# Tuning a minibinder against ribosomal protein S13

The starting design is a helical minibinder of 69 residues that rests its second and third helices against eukaryotic 40S ribosomal protein S13.

Target: MFSKISNVCKGMAPEIPEDLYHLVKKAVSIRKHLERCRKDRDSKYRLILVESRIHRLARYYKTSKALPPSWRYESSTASTLIG

Starting design: EEKRKAEELRKEIEKALRILRSSKNPRIRRVAEEIRADLEEDPDMDAGELEFILSWLRELLKDEAEEDD

The predicted pose of the binder on its target:
């Protein structure tokens, strides 16, 4: 019988903690939406809040050594982090 | 150096927050309040994070200016 599935996910695990990865994915999704709907100010403000949480969480993980201290979120390259 | 640059960025951010906290748009006020609270909780933010925050505030200031009657 097959054992724990988490081993398979380990082979594709992101370089960042799972919570941070999901926030980055959310920010990329909102940014893609804003490229199509530039006048959607609610999504613009939500993106700002999500990106703020990304920076705060990344700083927390750098302190706890779950992230390299050189890690930075950049909106222009964020899609490569999730791809 | 980074700490001196961060202090200058904080001053610019506080100026923008003062304007945005007086906004008639409750969504802008909410976002500005959240950013202000984050800054108070993390007094040691580096210049890179502060520059990013300032870019957010500049976007909000642009929206605030466009909301005139």
């Amino acid at each position: 019988m097959f054992s724990k599935i988490s081993n398979v996910c380990k082979g594709m695990a992101p370089e960042i903690p799972e919570d941070l990865y999901h926030l980055v994915k959310k920010a990329v999704s909102i940014r893609k939406h804003l490229e199509r709907c530039r006048k959607d100010r609610d999504s613009k403000y939500r993106l700002i809040l999500v990106e703020s949480r990304i920076h705060r969480l990344a700083r927390y993980y750098k302190t706890s050594k779950a992230l390299p201290p050189s890690w930075r979120y950049e909106s222009s390259t964020a899609s490569t982090l999730i791809g | 150096e980074e700490k001196r640059k961060a202090e200058e960025l904080r001053k610019e951010i506080e100026k923008a927050l003062r304007i945005l906290r007086s906004s008639k748009n409750p969504r802008i006020r909410r976002v500005a309040e959240e950013i202000r609270a984050d800054l108070e909780e993390d007094p040691d933010m580096d210049a890179g994070e502060l520059e990013f925050i300032l870019s957010w505030l500049r976007e909000l200031l642009k929206d605030e200016a466009e909301e005139d009657d």

The binder's Ile28, Val31, Trp56 and Leu60 cover a hydrophobic patch formed by target Tyr45, Ile48 and Leu49. Around it, acidic binder residues pair with target Arg41, Lys44, Arg56 and Arg59.

All structures and effects on binding here are computed, not measured. Each variant is built on and compared with the working design, the best so far. Residues belong to the binder unless marked as the target's.

## Variant 1

What do Arg27 to Lys, Asp46 to Leu and Glu66 to Gln do to affinity?

Result: Predicted affinity holds steady, so the starting design stays. Lys27 preserves the salt bridge to target Asp42, while Gln66 trades a salt bridge with target Arg41 for a hydrogen bond. Position 46 makes no lasting contact.

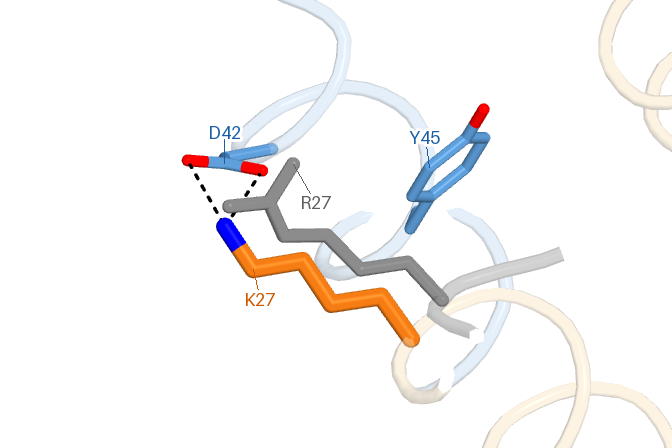
Arg27 to Lys beside target Asp42 and Tyr45, with the old side chain gray, the new orange and target residues blue. The close-ups each come from a single predicted structure, whose polar contacts are dashed; the text follows the consensus of the predictions, so the two can differ.

## Variant 2

How is the favourability of binding affected by Arg27 to Ala, Phe52 to Met and Asp69 to Gln?

Result: It is predicted to be essentially unaffected, and nothing is kept. Ala27 still touches target Tyr45 but loses the salt bridge, which may be dispensable. Met52 retains only target His55 as a partner.

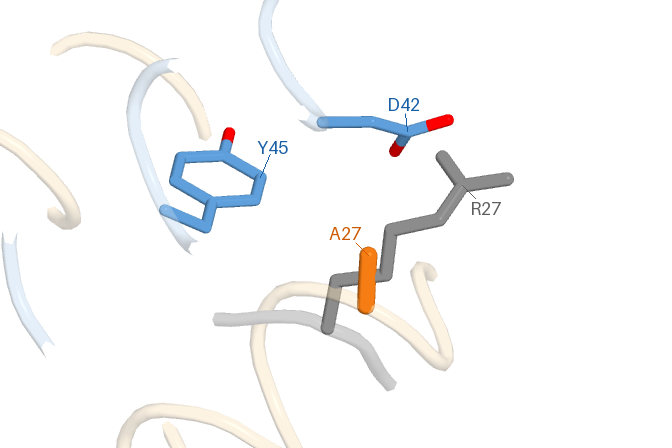
Arg27 to Ala beside target Asp42 and Tyr45.

## Variant 3

Do Lys5 to Arg, Leu39 to Phe and Gly48 to Tyr change binding at all?

Result: Yes, they strengthen predicted binding, and all are carried forward. Where glycine offered no side chain, Tyr48 lies against target His55, Arg72 and Tyr73 and hydrogen-bonds to that tyrosine's backbone. This added surface plausibly helps, though Arg5 and Phe39 could contribute from outside the interface.

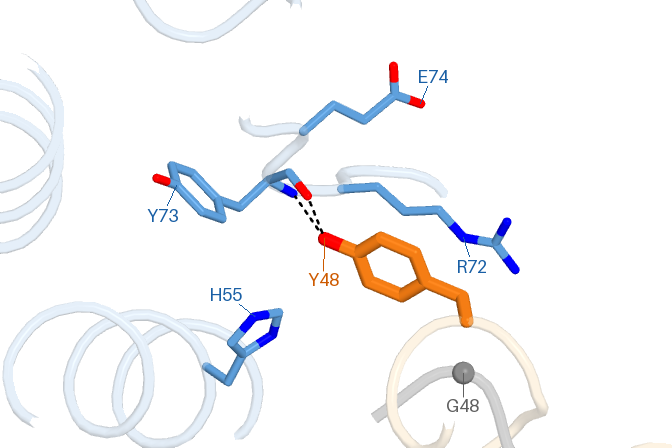
Gly48 to Tyr beside target His55, Arg72 and Tyr73.

## Variant 4

After Arg27 to Lys, Val31 to Leu and Glu41 to Lys, does binding go down?

Result: No, predicted binding stays level, and the working design stands. Lys27 keeps arginine's partners and Leu31 remains on the hydrophobic patch. Lys41 gives up a salt bridge to target Arg56 without evident net cost.

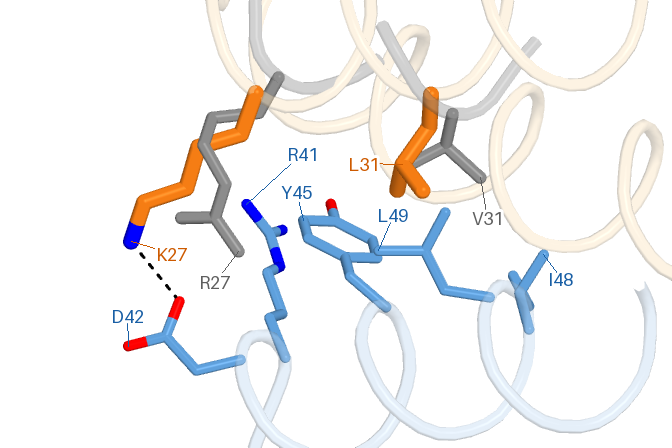
Val31 to Leu and Arg27 to Lys beside target Asp42, Tyr45 and Leu49.

## Variant 5

What do Asp42 to Asn, Met45 to Leu and Glu67 to Asp do to affinity?

Result: They raise predicted affinity and join the working design. Leu45 and Glu49 now nestle against target Arg59, perhaps outweighing the salt bridge to it that Asn42 surrenders. Asp67 still pairs with target Arg41.

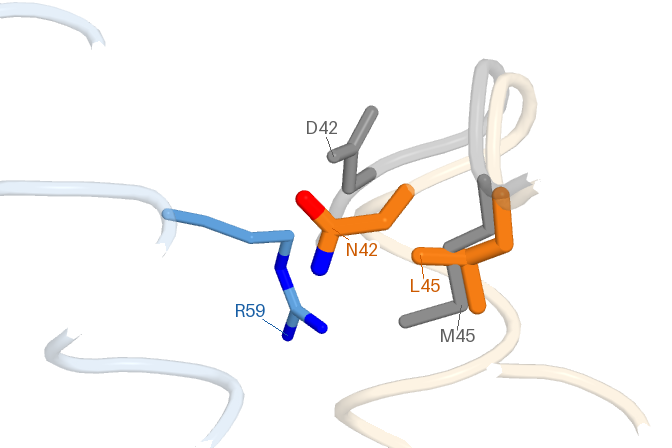
Asp42 to Asn and Met45 to Leu beside target Arg59.

## Variant 6

How does the favourability of binding respond to Asp38 to Lys, Ser55 to Met and Trp56 to Leu?

Result: It is predicted to fall sharply. Lys38 puts a positive charge where aspartate paired with target Arg56 and Arg59, probably causing repulsion. Leu56 also loses tryptophan's contacts with target Glu51 and His55, so the cause is not isolated.

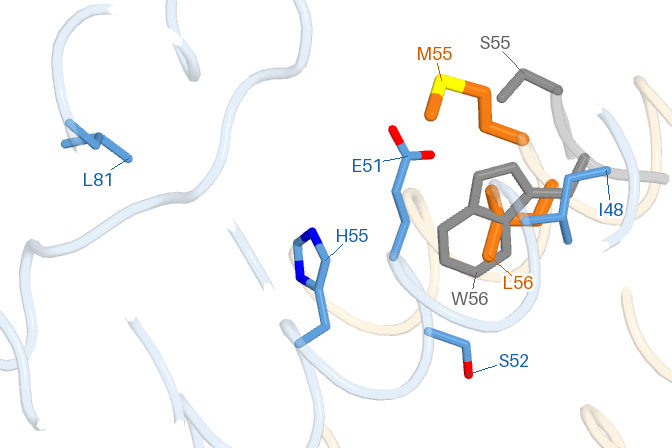
Trp56 to Leu and Ser55 to Met beside target Ile48, Glu51, Ser52 and His55.

## Variant 7

Do Glu41 to Gln, Leu45 to Pro and Glu59 to Pro do anything to binding?

Result: Yes, they weaken modelled binding. Pro45 lets go of target Arg59, although Gln41 gains a hydrogen bond there. Pro59 loses the salt bridge to target Lys44 and, lacking a backbone amide hydrogen, may disturb the third helix.

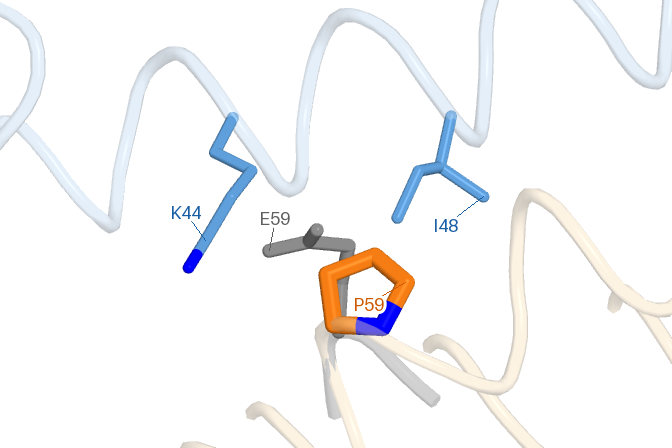
Glu59 to Pro beside target Lys44 and Ile48.

## Variant 8

Does binding drop after Arg27 to Leu, Ile28 to Met and Glu49 to Pro?

Result: Yes, predicted binding drops. Leu27 and Pro49 lose salt bridges to target Asp42 and Arg59 respectively, and Met28 only grazes target Tyr45. Variant 2 tolerated losing the first bridge, which casts more suspicion on Met28 and the helical proline.

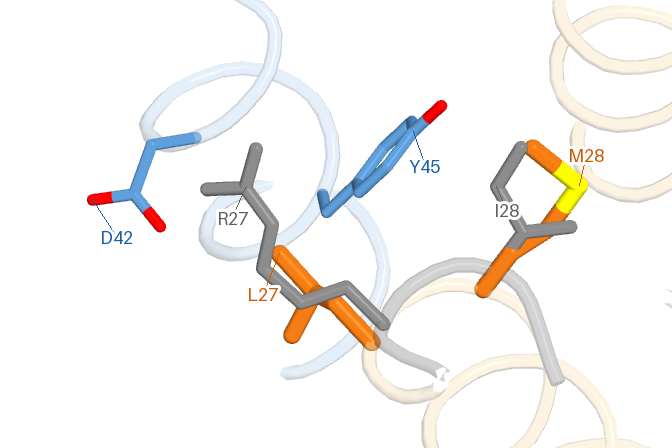
Arg27 to Leu and Ile28 to Met beside target Asp42 and Tyr45.

## Variant 9

What happens to affinity with Arg27 to Asn, Val31 to Tyr and Glu66 to Tyr?

Result: Computed affinity falls. Asn27 leaves the interface, and Tyr66 cannot form a salt bridge with target Arg41. Tyr31 stays on the hydrophobic patch, but Ile28 and Glu34 come away, suggesting that the ring crowds its neighbours.

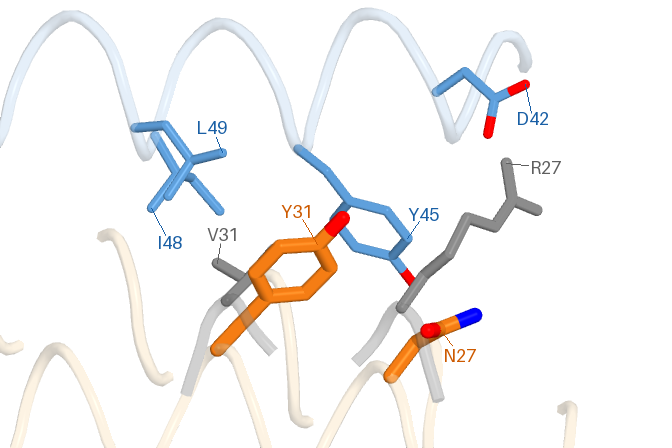
Val31 to Tyr and Arg27 to Asn beside target Asp42, Tyr45 and Leu49.

## Variant 10

How is the favourability of binding affected by Ile28 to Phe, Asn42 to Glu and Leu60 to Val?

Result: It is predicted to decline steeply. The binder cannot be placed reliably, so its new contacts are unknown. Ile28 and Leu60 both touched target Tyr45, and reshaping them together may spoil that fit.

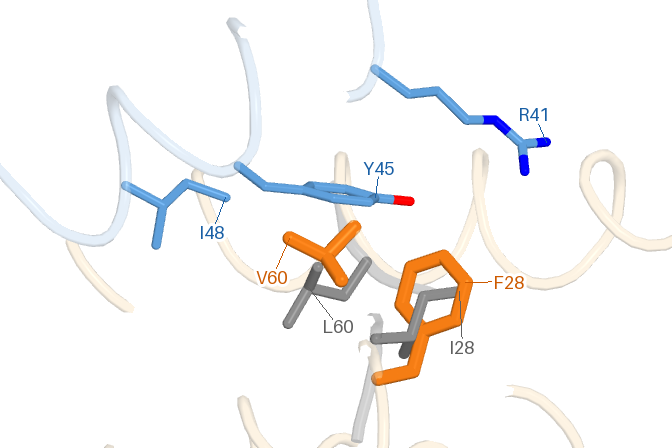
Leu60 to Val and Ile28 to Phe, laid onto the earlier design's pose, beside target Tyr45 and Ile48.

## Variant 11

Do Asn42 to Tyr, Glu51 to Phe and Trp56 to Tyr alter binding at all?

Result: Yes, they greatly weaken predicted binding. Of the replaced residues, only Trp56 had substantial target contacts, but no dependable model of the complex emerges to explain the loss.

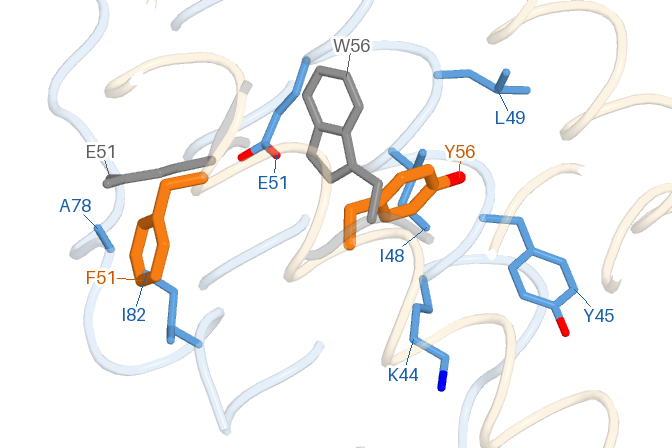
Trp56 to Tyr and Glu51 to Phe, laid onto the earlier design's pose, beside target Tyr45, Ile48 and Glu51.

## Variant 12

After Ile28 to Phe, Ile35 to Tyr and Ser55 to Leu, does binding go down?

Result: Yes, modelled binding goes down. Phe28 still touches target Tyr45, and Tyr35 reaches target Ile48 and Ser52, but Val31 separates from target Ile48. The larger rings may displace existing packing.

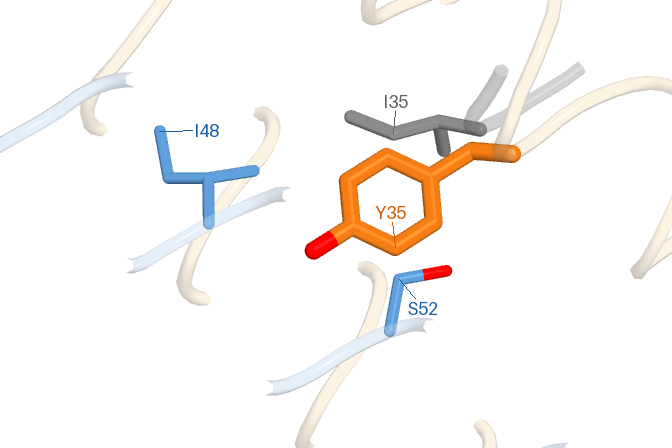
Ile35 to Tyr beside target Ile48 and Ser52.

## Variant 13

What do Arg27 to Gln, Phe52 to His and Glu59 to Thr do to affinity?

Result: Nothing meaningful is predicted, and the working design stays. Gln27 hydrogen-bonds to target Asp42, and His52 to target His55. Thr59 loses a salt bridge but rests against target Lys44 and Ile48, so gains may offset losses.

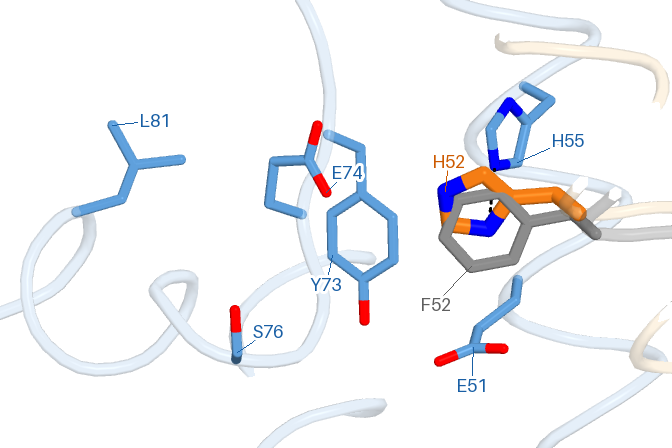
Phe52 to His beside target Glu51, His55 and Tyr73.

## Variant 14

How does the favourability of binding respond to Glu49 to Tyr, Trp56 to Lys and Asp63 to Ile?

Result: It is predicted to go down. Removing the acids breaks salt bridges to target Arg41, Lys44 and Arg59, and Lys56 touches only target Ile48. A new hydrogen bond from Tyr49 to target Lys62 apparently cannot compensate.

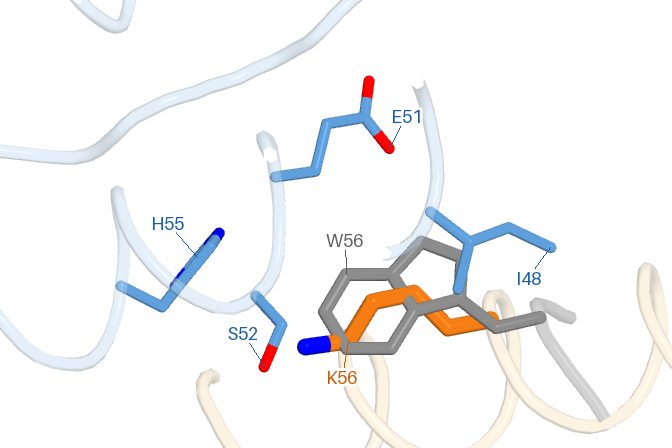
Trp56 to Lys beside target Ile48, Glu51, Ser52 and His55.

## Variant 15

Do Asn42 to Lys, Glu49 to Lys and Asp63 to Leu do anything to binding?

Result: Yes, they weaken computed binding. All three new residues touch the target, but the salt bridges of Glu49 and Asp63 are gone. On such a basic surface, packing seems a poor replacement for complementary charge.

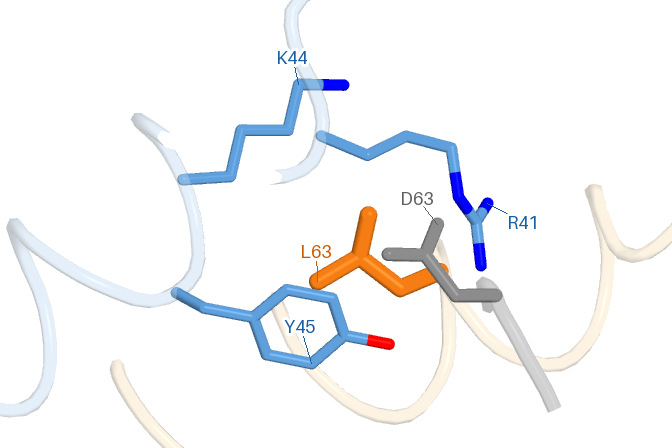
Asp63 to Leu beside target Arg41, Lys44 and Tyr45.

## Variant 16

Does binding drop after Glu1 to Ser, Glu34 to Val and Trp56 to Ser?

Result: No, predicted binding rises greatly, and all three are kept. Ser1 makes no lasting contact, Val34 gives target Leu49 a nonpolar partner, and Ser56 touches only target Ile48. Meanwhile Glu49 gains a hydrogen bond to target His55, and Phe52 shifts from target Tyr73 to target Glu51. The small serine may let its neighbours settle, but the contacts do not explain so large a gain.

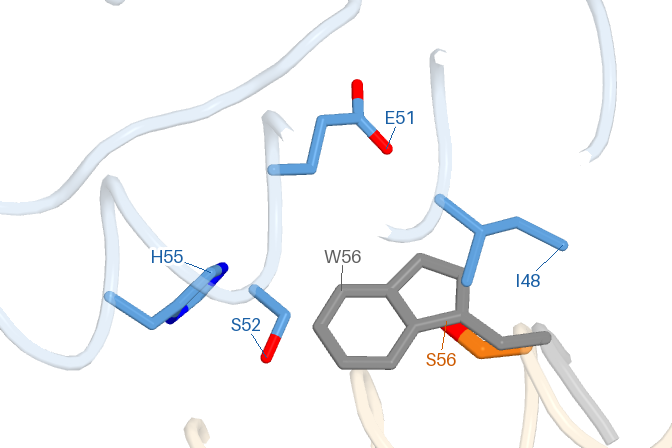
Trp56 to Ser beside target Ile48, Glu51, Ser52 and His55.

## Variant 17

What happens to affinity with Asp38 to Asn, Asp46 to Ser and Tyr48 to Pro?

Result: Predicted affinity falls sharply. Asn38 hydrogen-bonds to target Arg56 but loses the salt bridge to target Arg59. Pro48 forfeits all of tyrosine's contacts, probably a greater loss than Asp46's faint touch on target Arg72.

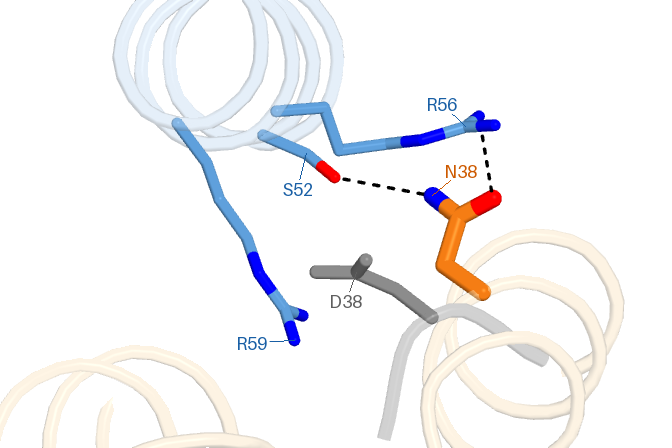
Asp38 to Asn beside target Ser52, Arg56 and Arg59.

## Variant 18

How is the favourability of binding affected by Leu45 to Ser, Tyr48 to Arg and Asp63 to Lys?

Result: It is predicted to plunge. No trustworthy arrangement of the complex is found, but positive charges at positions that faced target Arg41, Lys44 and Arg72 would plausibly be repelled.

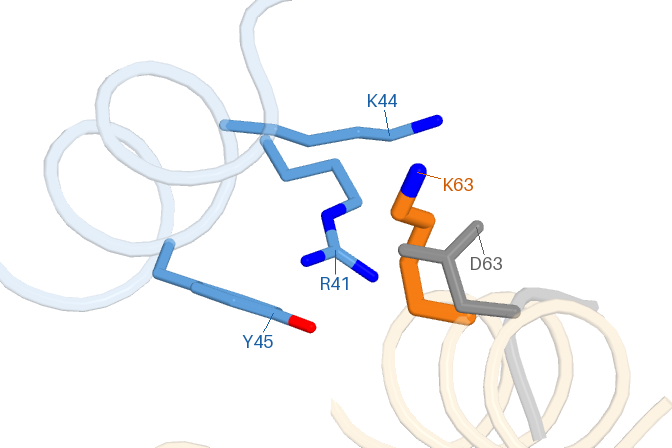
Asp63 to Lys beside target Arg41, Lys44 and Tyr45.

## What does this target want from a binder?

The best design is variant 16, which also carries the substitutions of variants 3 and 5. It has a confidently modelled interface and is predicted to bind far better than the start.

Final design: SEKRRAEELRKEIEKALRILRSSKNPRIRRVAEVIRADFEENPDLDAYELEFILSSLRELLKDEAEDDD

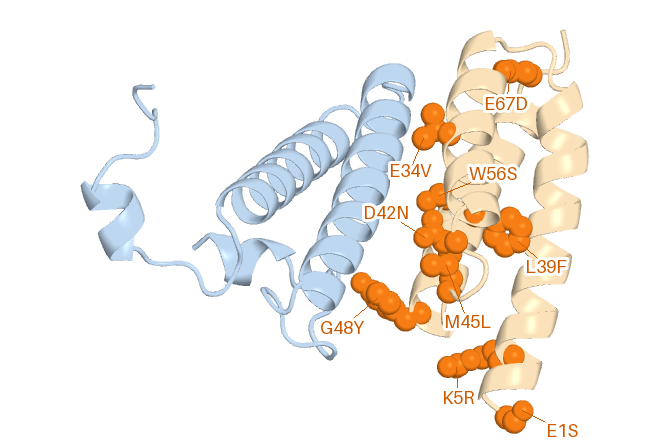
The final complex, with the target pale blue, the binder pale orange and side chains that differ from the start as orange spheres.

Because substitutions came in groups, preferences at single positions are inferences. The predictions favour acids facing the target's basic residues: Asp38 and Glu49 near target Arg56 and Arg59, and Asp63 at target Arg41 and Lys44, supported by Glu59, Glu66 and Asp67.

They also favour aliphatic side chains at 28, 31, 34 and 60 over the hydrophobic patch, leucine at 45 against target Arg59, and tyrosine at 48 reaching target His55, Arg72 and Tyr73. Position 56 needs no large ring, since serine serves in the best design, while 27 and 52 tolerate several replacements.

The predictions disfavour variants that remove or reverse the charge at 38, 49 or 63, put aromatic rings at 28, 31 or 35, or place proline in the third helix.